Q: How does a small helical binder grip a site where greasy side chains lie among charged groups and exposed backbone? The target is a YhcH/YjgK/YiaL family protein from Synergistales, and the binder is a 65-residue minibinder with two helices.

Target: MICGTLGRRRDDGLFLPEPLARALAFLDGDLSALPAGRHALEDEALYAVVAEAETGPFGGGEWESHRRYVDVQCLLEGEEWIGWAPDDGLSPRRDALDEEDCLYYDVPPSPTWIRLLPGRYAVFFPDDLHCPLRTASTPSPIRKIVVKIALSLFRGED

Starting binder: MKRYTEAEKREIARQLKRDHMKKMGKTYDELEAKYGKDSPEAMRAFVRAFQAGWREVVRQIRALR

Modelled complex:
């Protein structure tokens, strides 16, 4: 798991894997005009999803991981807490890999909580369990963008 | 010892990253052959190998002068 703030990179992505650097460069652009929905950047290998959602209280929500994509989750409006835990060999409660590239889990032990504000991002690899859309306050609307990076980009193309 | 321009450092860094990506392609092929496509074991092993190799790439980039 990686977290950071957009516009703070001084090395132009020198220390980042190239697929991740491309995703963050996209997020540094002007996102104000992007409508909700899916936006292809490099076909199915790199795309962004702009979503509007409502936060819920801690103790709710779903813990998830992905197998085929790395997530870069970035908040555009509002406030969101995202739970994180490493995958230490936990058995999924529900398998939706074919439908959604998603595995769902019971609450993992000793989670870490990450607070997102506009311009902050978190990167979740396939071994990063996460629980999005949480709040310590009243449930509130947010707008977020998730960049999906195919894991195959991290090993190059044949 | 050769001193590199900033442009040269960026190009060397790109090559180090590309070499790491090539190694990860070979690693993935071996893990798929051993554990099967999309297996949890292959995925975990790939991510760990990627991270270990990436730490070495970063060390090499930081050492450029």
């Amino acid at each position: 798991m990686i977290c950071g703030t957009l516009g703070r990179r001084r090395d132009d992505g020198l220390f980042l894997p190239e697929p991740l650097a491309r995703a963050l460069a996209f997020l540094d652009g002007d996102l104000s005009a992007l409508p909700a929905g899916r936006h292809a950047l490099e076909d199915e290998a790199l795309y962004a999803v702009v979503a509007e959602a409502e936060t819920g209280p801690f103790g709710g929500g779903e813990w998830e991981s992905h197998r085929r994509y790395v997530d870069v989750q970035c908040l555009l409006e509002g406030e969101e807490w995202i739970g994180w835990a490493p995958d230490d060999g936990l058995s999924p409660r529900r398998d939706a890999l074919d439908e959604e590239d998603c595995l769902y889990y019971d609450v993992p032990p000793s989670p870490t909580w990450i607070r997102l504000l506009p311009g902050r991002y978190a990167v979740f690899f396939p071994d990063d369990l996460h629980c999005p859309l949480r709040t310590a306050s009243t449930p509130s609307p947010i707008r977020k963008i998730v960049v999906k990076i195919a894991l195959s980009l991290f090993r190059g193309e044949d | 010892m050769k001193r590199y321009t900033e442009a040269e450092k960026r190009e060397i860094a790109r090559q180090l990253k590309r070499d790491h990506m090539k190694k990860m392609g070979k690693t993935y092929d071996e893990l798929e052959a051993k554990y099967g496509k999309d297996s949890p074991e292959a995925m975990r092993a790939f991510v760990r190998a990627f991270q270990a190799g990436w730490r070495e790439v970063v060390r090499q980039i930081r050492a450029l002068r």

A: It has to cover the nonpolar surface while leaving polar groups a partner or access to water. Every structure and outcome here is computed, and none has been checked by experiment.

Q: Each variant is made from the best design so far, the baseline, and compared with it. What would you expect from leucine in place of Met43?

A: Probably no change in predicted binding. Both side chains rest against the target's Arg67 from helix 2, so they appear interchangeable here. Methionine stays.

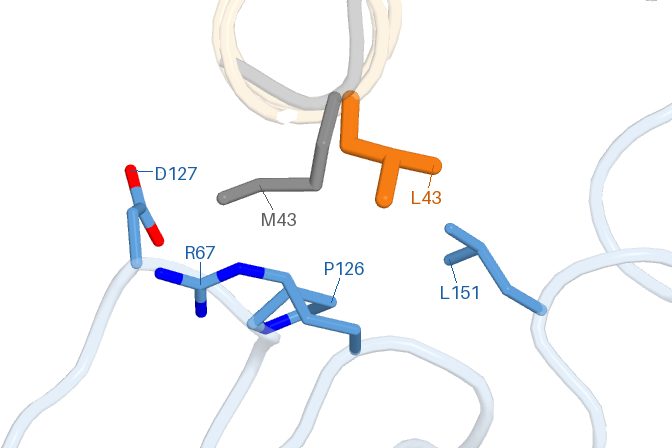
Leucine in place of Met43 near target Arg67, Pro126, Asp127 and Leu151, with the old side chain gray, the new one orange and target residues blue. These views use one predicted model apiece and draw its polar contacts as dashes; the description keeps to bonds found in a majority of the models.

Q: For tighter binding, is it worth synthesizing a variant with isoleucine in place of Ala13, proline in place of Lys17 and methionine in place of Ile61?

A: No, it is predicted to bind worse. Lys17, in helix 1, hydrogen-bonds to the backbone of target Gly13, Leu14 and Leu16 and forms a salt bridge with Glu18. Proline keeps none of this and tends to disrupt helices. The other two positions keep their contacts, making proline the likeliest cause, though it is not isolated.

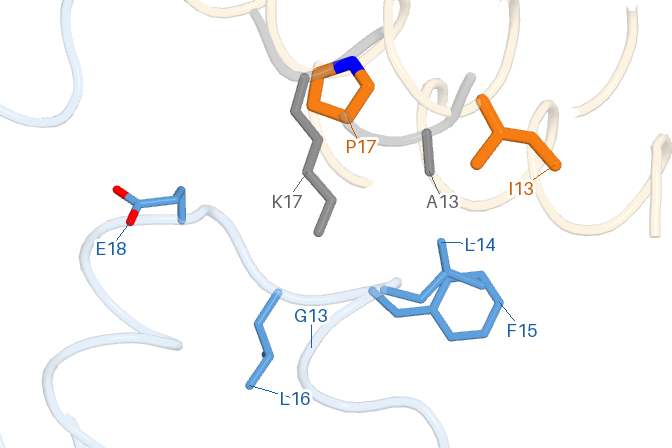
Proline in place of Lys17 and isoleucine in place of Ala13, near target Gly13, Leu14, Leu16 and Glu18.

Q: Does tyrosine in place of Trp54 hurt or help?

A: It helps predicted binding, and this variant becomes the baseline. Both rings, on helix 2, lie against target Phe15, Leu16 and Pro17 and hydrogen-bond to the Phe15 backbone. Tyrosine adds a bond to the Leu16 backbone, so its hydroxyl plausibly suits this loop better. Binder Lys17 and Pro40 also gain packing.

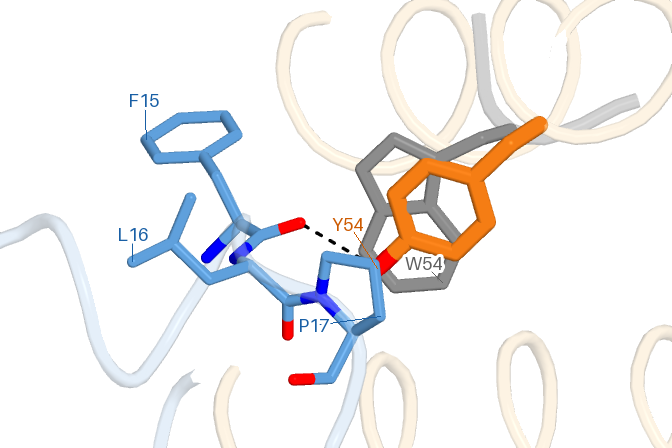
Tyrosine in place of Trp54, beside target Phe15, Leu16 and Pro17.

Q: Does binding improve with leucine in place of Met21, alanine in place of Glu41 and glutamine in place of Tyr54?

A: No, modelled binding worsens, and the binder sits differently. Glutamine holds target Phe15 but loses Leu16 and Pro17. Binder residue 21 moves from target Arg155 and Gly156 to Leu14, while residue 41 has no lasting contact either way. Losing the ring may matter, but the mutations cannot be separated.

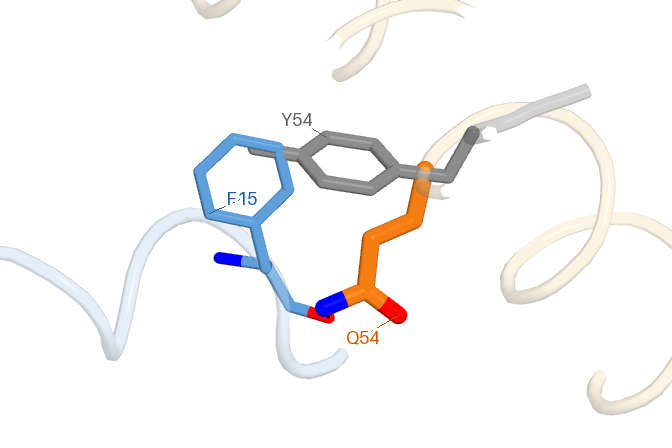
Glutamine in place of Tyr54 near target Phe15, with the old binder laid onto the new pose.

Q: Does binding rise with tryptophan in place of Val47?

A: Yes, it is predicted to rise, and Trp47 joins Tyr54 in the baseline. Valine, on helix 2, touches target Pro126 and Leu151. Tryptophan keeps both, reaches Val70 and Phe154, and hydrogen-bonds to the Arg67 backbone. It appears to fill a nonpolar hollow while finding a partner for its ring NH. Nearby, binder Arg44 trades a backbone bond to target Asp87 for a salt bridge with Asp127.

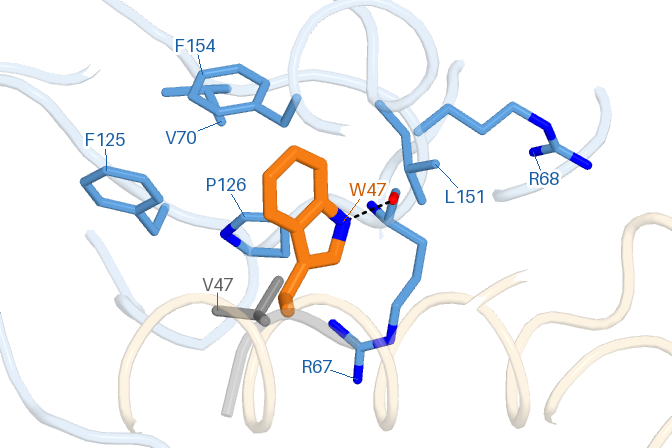
Tryptophan in place of Val47, among target Arg67, Val70, Pro126, Leu151 and Phe154.

Q: What should histidine in place of Tyr28 do to binding?

A: Probably nothing, by the predictions. Either ring, on helix 1, leans on target Leu151 and Arg155, so the smaller one seems sufficient. Tyrosine stays.

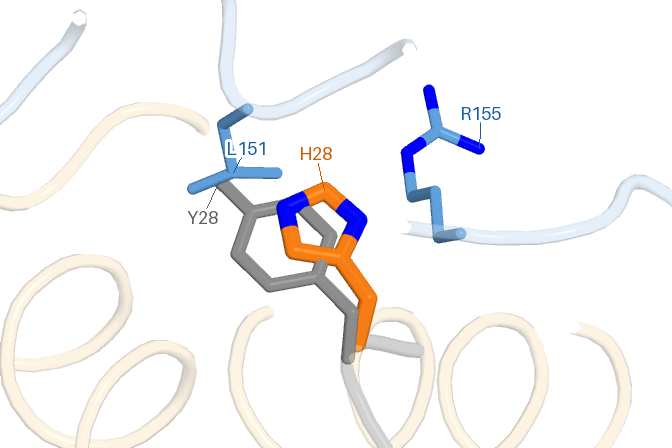
Histidine in place of Tyr28, beside target Leu151 and Arg155.

Q: Is a variant with tryptophan in place of Phe46 worth making?

A: No, expect weaker binding. This helix 2 position still meets target Leu151, Phe154 and Arg155. However, binder Tyr28 loses target Leu151, and binder Arg44 loses target Arg67 and Asp127, suggesting that the larger ring unsettles the surrounding fit.

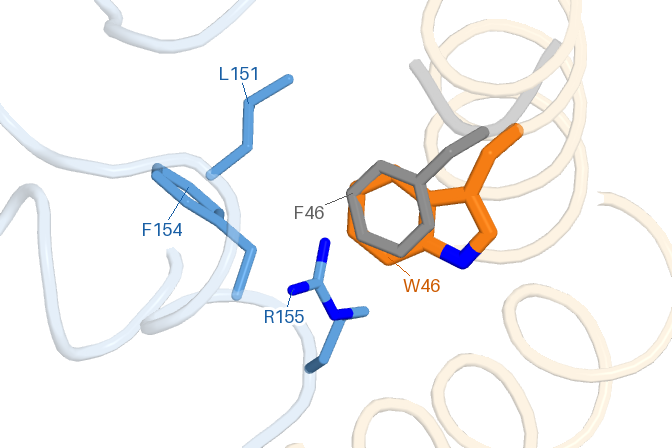
Tryptophan in place of Phe46, beside target Leu151, Phe154 and Arg155.

Q: Do aspartate in place of Pro40, leucine in place of Met43 and leucine in place of Gln51 together hurt or help?

A: Neither, as modelled, so the baseline stands. Along helix 2, residue 40 swaps packing on target Leu97 for a salt bridge with Arg67, and residue 51 gains target Phe125. Residue 43 keeps target Arg67 but loses Arg68 and Leu151, and binder Arg44 loses its bridge to target Asp127. Gains and losses may cancel.

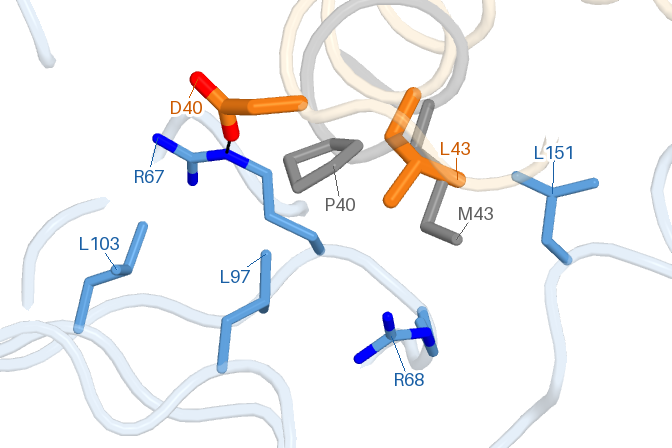
Leucine in place of Met43 and aspartate in place of Pro40, near target Arg67, Arg68, Leu97 and Leu151.

Q: Do leucine in place of Lys9, serine in place of Lys17 and alanine in place of Gly25 improve binding?

A: No, computed binding gets worse. Serine seems too short for lysine's bonds to the backbone of target Gly13, Leu14 and Leu16, and binder Tyr54 loses its bond to target Phe15. Also on helix 1, Ala25 gains contact with target Arg155, while residue 9 still only grazes target Leu14. Losing Lys17 is again the suspect, without proof.

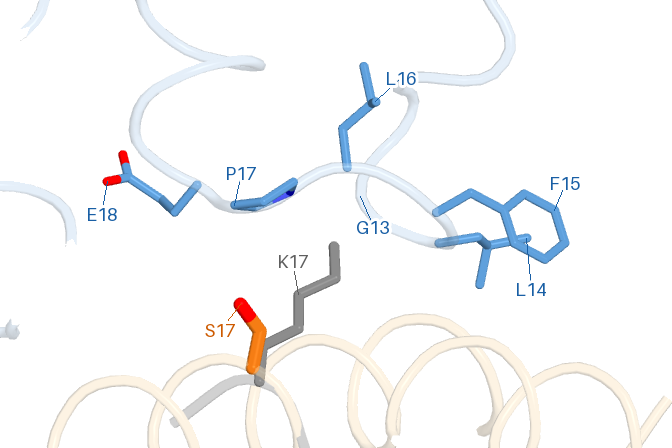
Serine in place of Lys17, beside target Gly13 through Glu18.

Q: Does binding rise with aspartate in place of Tyr28?

A: No, it is predicted to fall sharply. Aspartate keeps target Arg155 but loses Leu151. A short, charged side chain is probably a poor cover for that leucine, and it forms no salt bridge with the arginine to compensate.

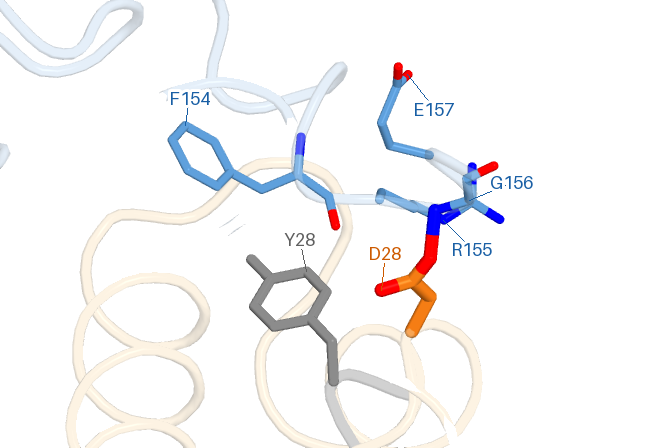
Aspartate in place of Tyr28 near target Phe154 through Glu157, with the old binder laid onto the new pose.

Q: What would you expect from leucine in place of Tyr28?

A: About the same predicted binding, leaving the baseline alone. Leucine preserves the contacts with target Leu151 and Arg155, so an aromatic ring appears unnecessary.

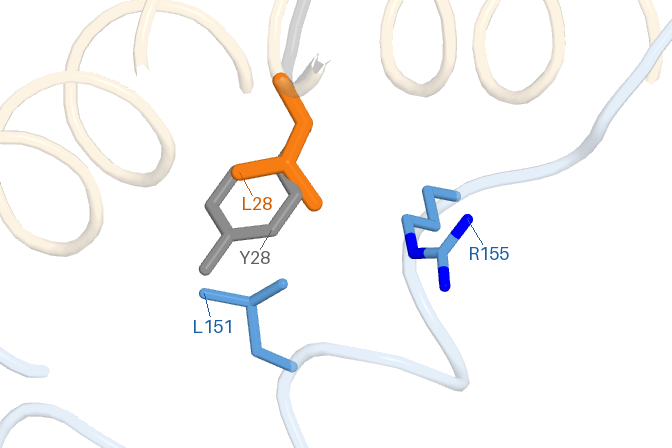
Leucine in place of Tyr28, beside target Leu151 and Arg155.

Q: Is glutamate in place of Asp38 worth synthesizing?

A: Probably not, as modelled binding looks unchanged. Either acid, in the loop between the helices, only brushes target Arg68. A salt bridge appears between binder Asp29 and target Arg155, without evident benefit.

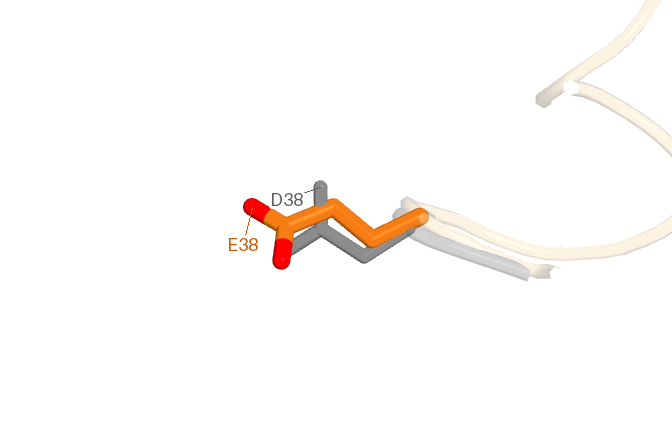
Glutamate in place of Asp38, with no target residue close enough to draw.

Q: Does tryptophan in place of Tyr28 hurt or help?

A: Neither, in the prediction, so tyrosine remains. The larger ring meets the same target residues, Leu151 and Arg155, and finds no new partner.

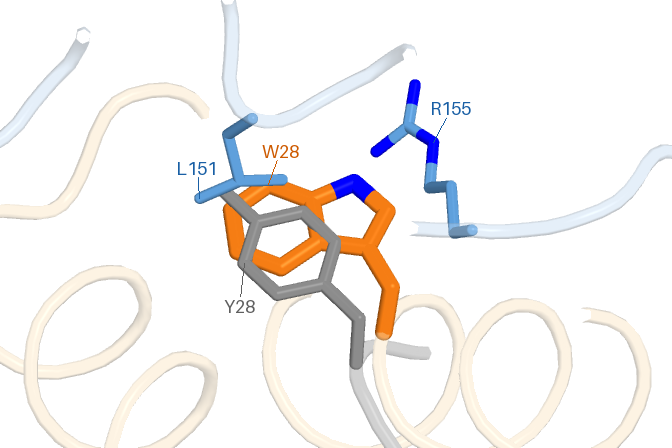
Tryptophan in place of Tyr28, beside target Leu151 and Arg155.

Q: Does glutamate in place of Met43 improve binding?

A: No, it makes predicted binding worse. Glutamate keeps target Leu151 and forms a salt bridge with Arg68, but gives up methionine's packing against Arg67 and Arg68. The bridge may not repay the cost of stripping water from a carboxylate.

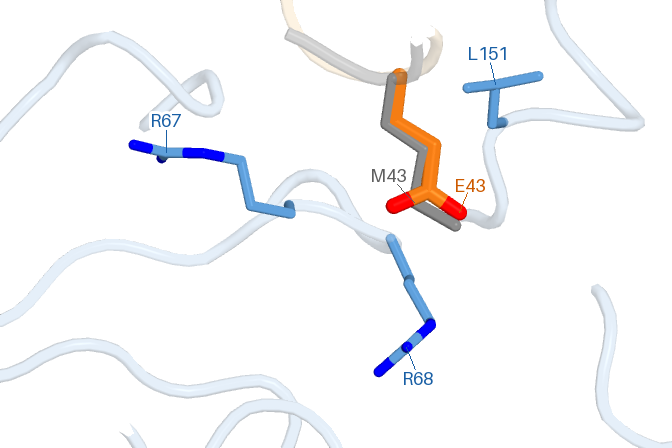
Glutamate in place of Met43, near target Arg67, Arg68 and Leu151.

Q: Does binding rise with tyrosine in place of Phe46?

A: No, computed binding falls steeply. Tyrosine keeps target Leu151 and Arg155, but replaces packing on Phe154 with a hydrogen bond to its backbone. Binder Arg44 also loses target Arg67 and Asp127. The site seems to tolerate a hydroxyl poorly, though the contacts hardly explain so large a drop.

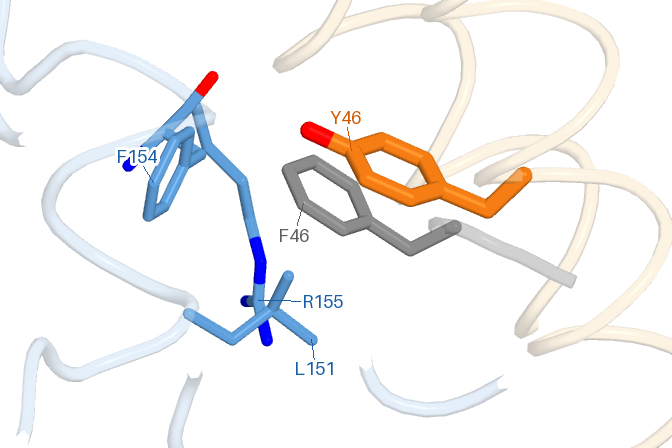
Tyrosine in place of Phe46, beside target Leu151, Phe154 and Arg155.

Q: What would glutamine in place of Lys26, glycine in place of Phe46 and asparagine in place of Ile61 do?

A: Weaken predicted binding greatly. The binder cannot be placed reliably, so its new contacts are unknown. In the baseline, Phe46 covers target Leu151, Phe154 and Arg155, Ile61 covers target Leu14 and Phe15, and Lys26 has no regular partner. Removing both nonpolar side chains plausibly loosens helix 2 at separate patches.

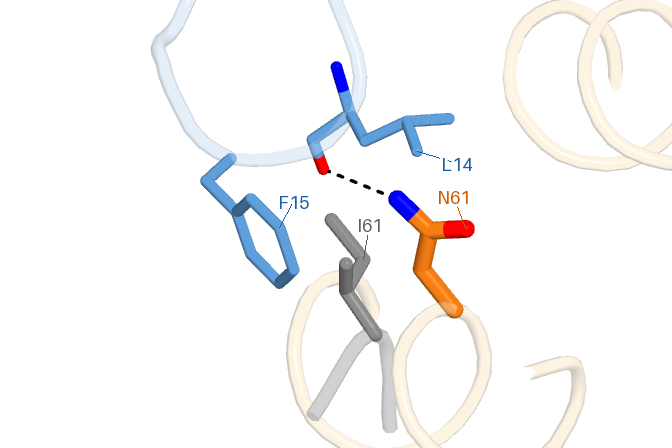
Asparagine in place of Ile61, near target Leu14 and Phe15.

Q: Is it worth making a variant with tryptophan in place of Met21, histidine in place of Tyr28 and leucine in place of Met43?

A: Likely yes: it is predicted to bind better and becomes the baseline. On helix 1, Trp21 gives up target Pro19, keeps Phe154, Arg155 and Gly156, and adds hydrogen bonds to the backbone of Leu153 and Arg155. His28 adds a bond to target Arg155. Binder Leu43 loses target Leu151, and Arg44 loses target Arg67 and Asp127. The histidine and leucine mutations are each neutral on earlier baselines, which points toward tryptophan, but no variant isolates it.

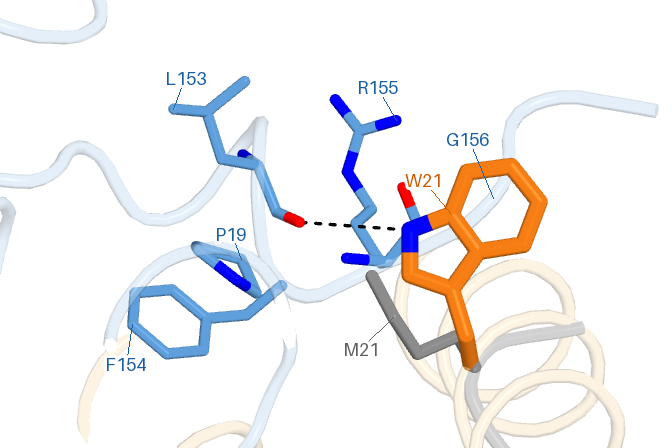
Tryptophan in place of Met21, near target Pro19 and Leu153 through Gly156.

Q: Do histidine in place of Tyr4, histidine in place of Tyr35 and aspartate in place of Pro40 hurt or help?

A: Neither, as predicted, so none is kept. Binder positions 4 and 35 make no sustained contact before or after. Residue 40 again exchanges target Leu97 for a salt bridge with Arg67, apparently an even trade.

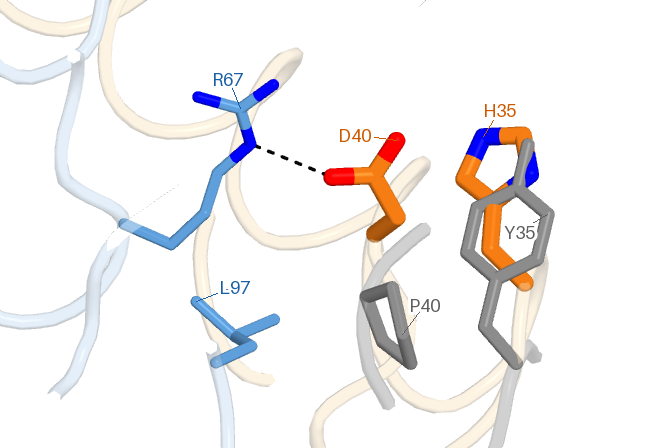
Aspartate in place of Pro40 and histidine in place of Tyr35, with target Arg67 and Leu97.

Q: Which design is best overall?

A: The one carrying Trp21, His28, Leu43, Trp47 and Tyr54. It is predicted to bind far better than the start, with a confidently modelled interface.

Final binder: MKRYTEAEKREIARQLKRDHWKKMGKTHDELEAKYGKDSPEALRAFWRAFQAGYREVVRQIRALR

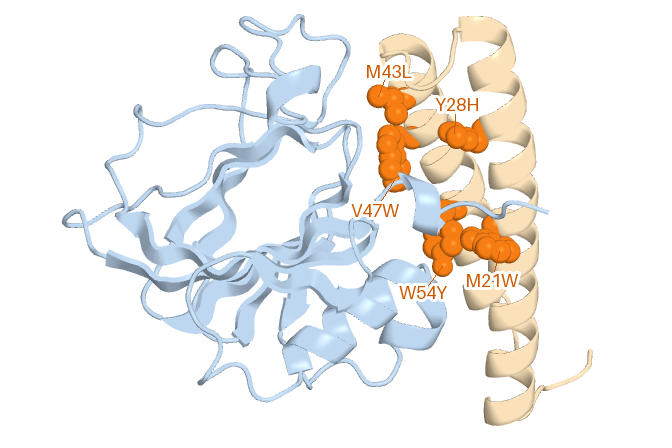
The whole final complex, with the target pale blue, the binder pale orange and side chains that differ from the start as orange spheres.

Q: What does this target want from a binder?

A: The predictions favor fitted rings and hydrogen bonds to exposed target backbone. Around target Leu151 and Phe154, they favor phenylalanine at binder position 46 and tryptophan at 47, probably helped by tryptophan at 21. Along target Gly13 to Pro17, they favor tyrosine at 54 and apparently lysine at 17, with binder Val58 and Ile61 covering target Phe15. Position 28 accepts varied uncharged side chains that reach target Leu151, and 43 accepts methionine or leucine.

They argue against acids at 28 or 43, tyrosine or tryptophan at 46, and combinations that remove Lys17 or the rings at 46 or 54. New salt bridges to the target's arginines bring no predicted gain in these variants, so avoid sacrificing packing to make one.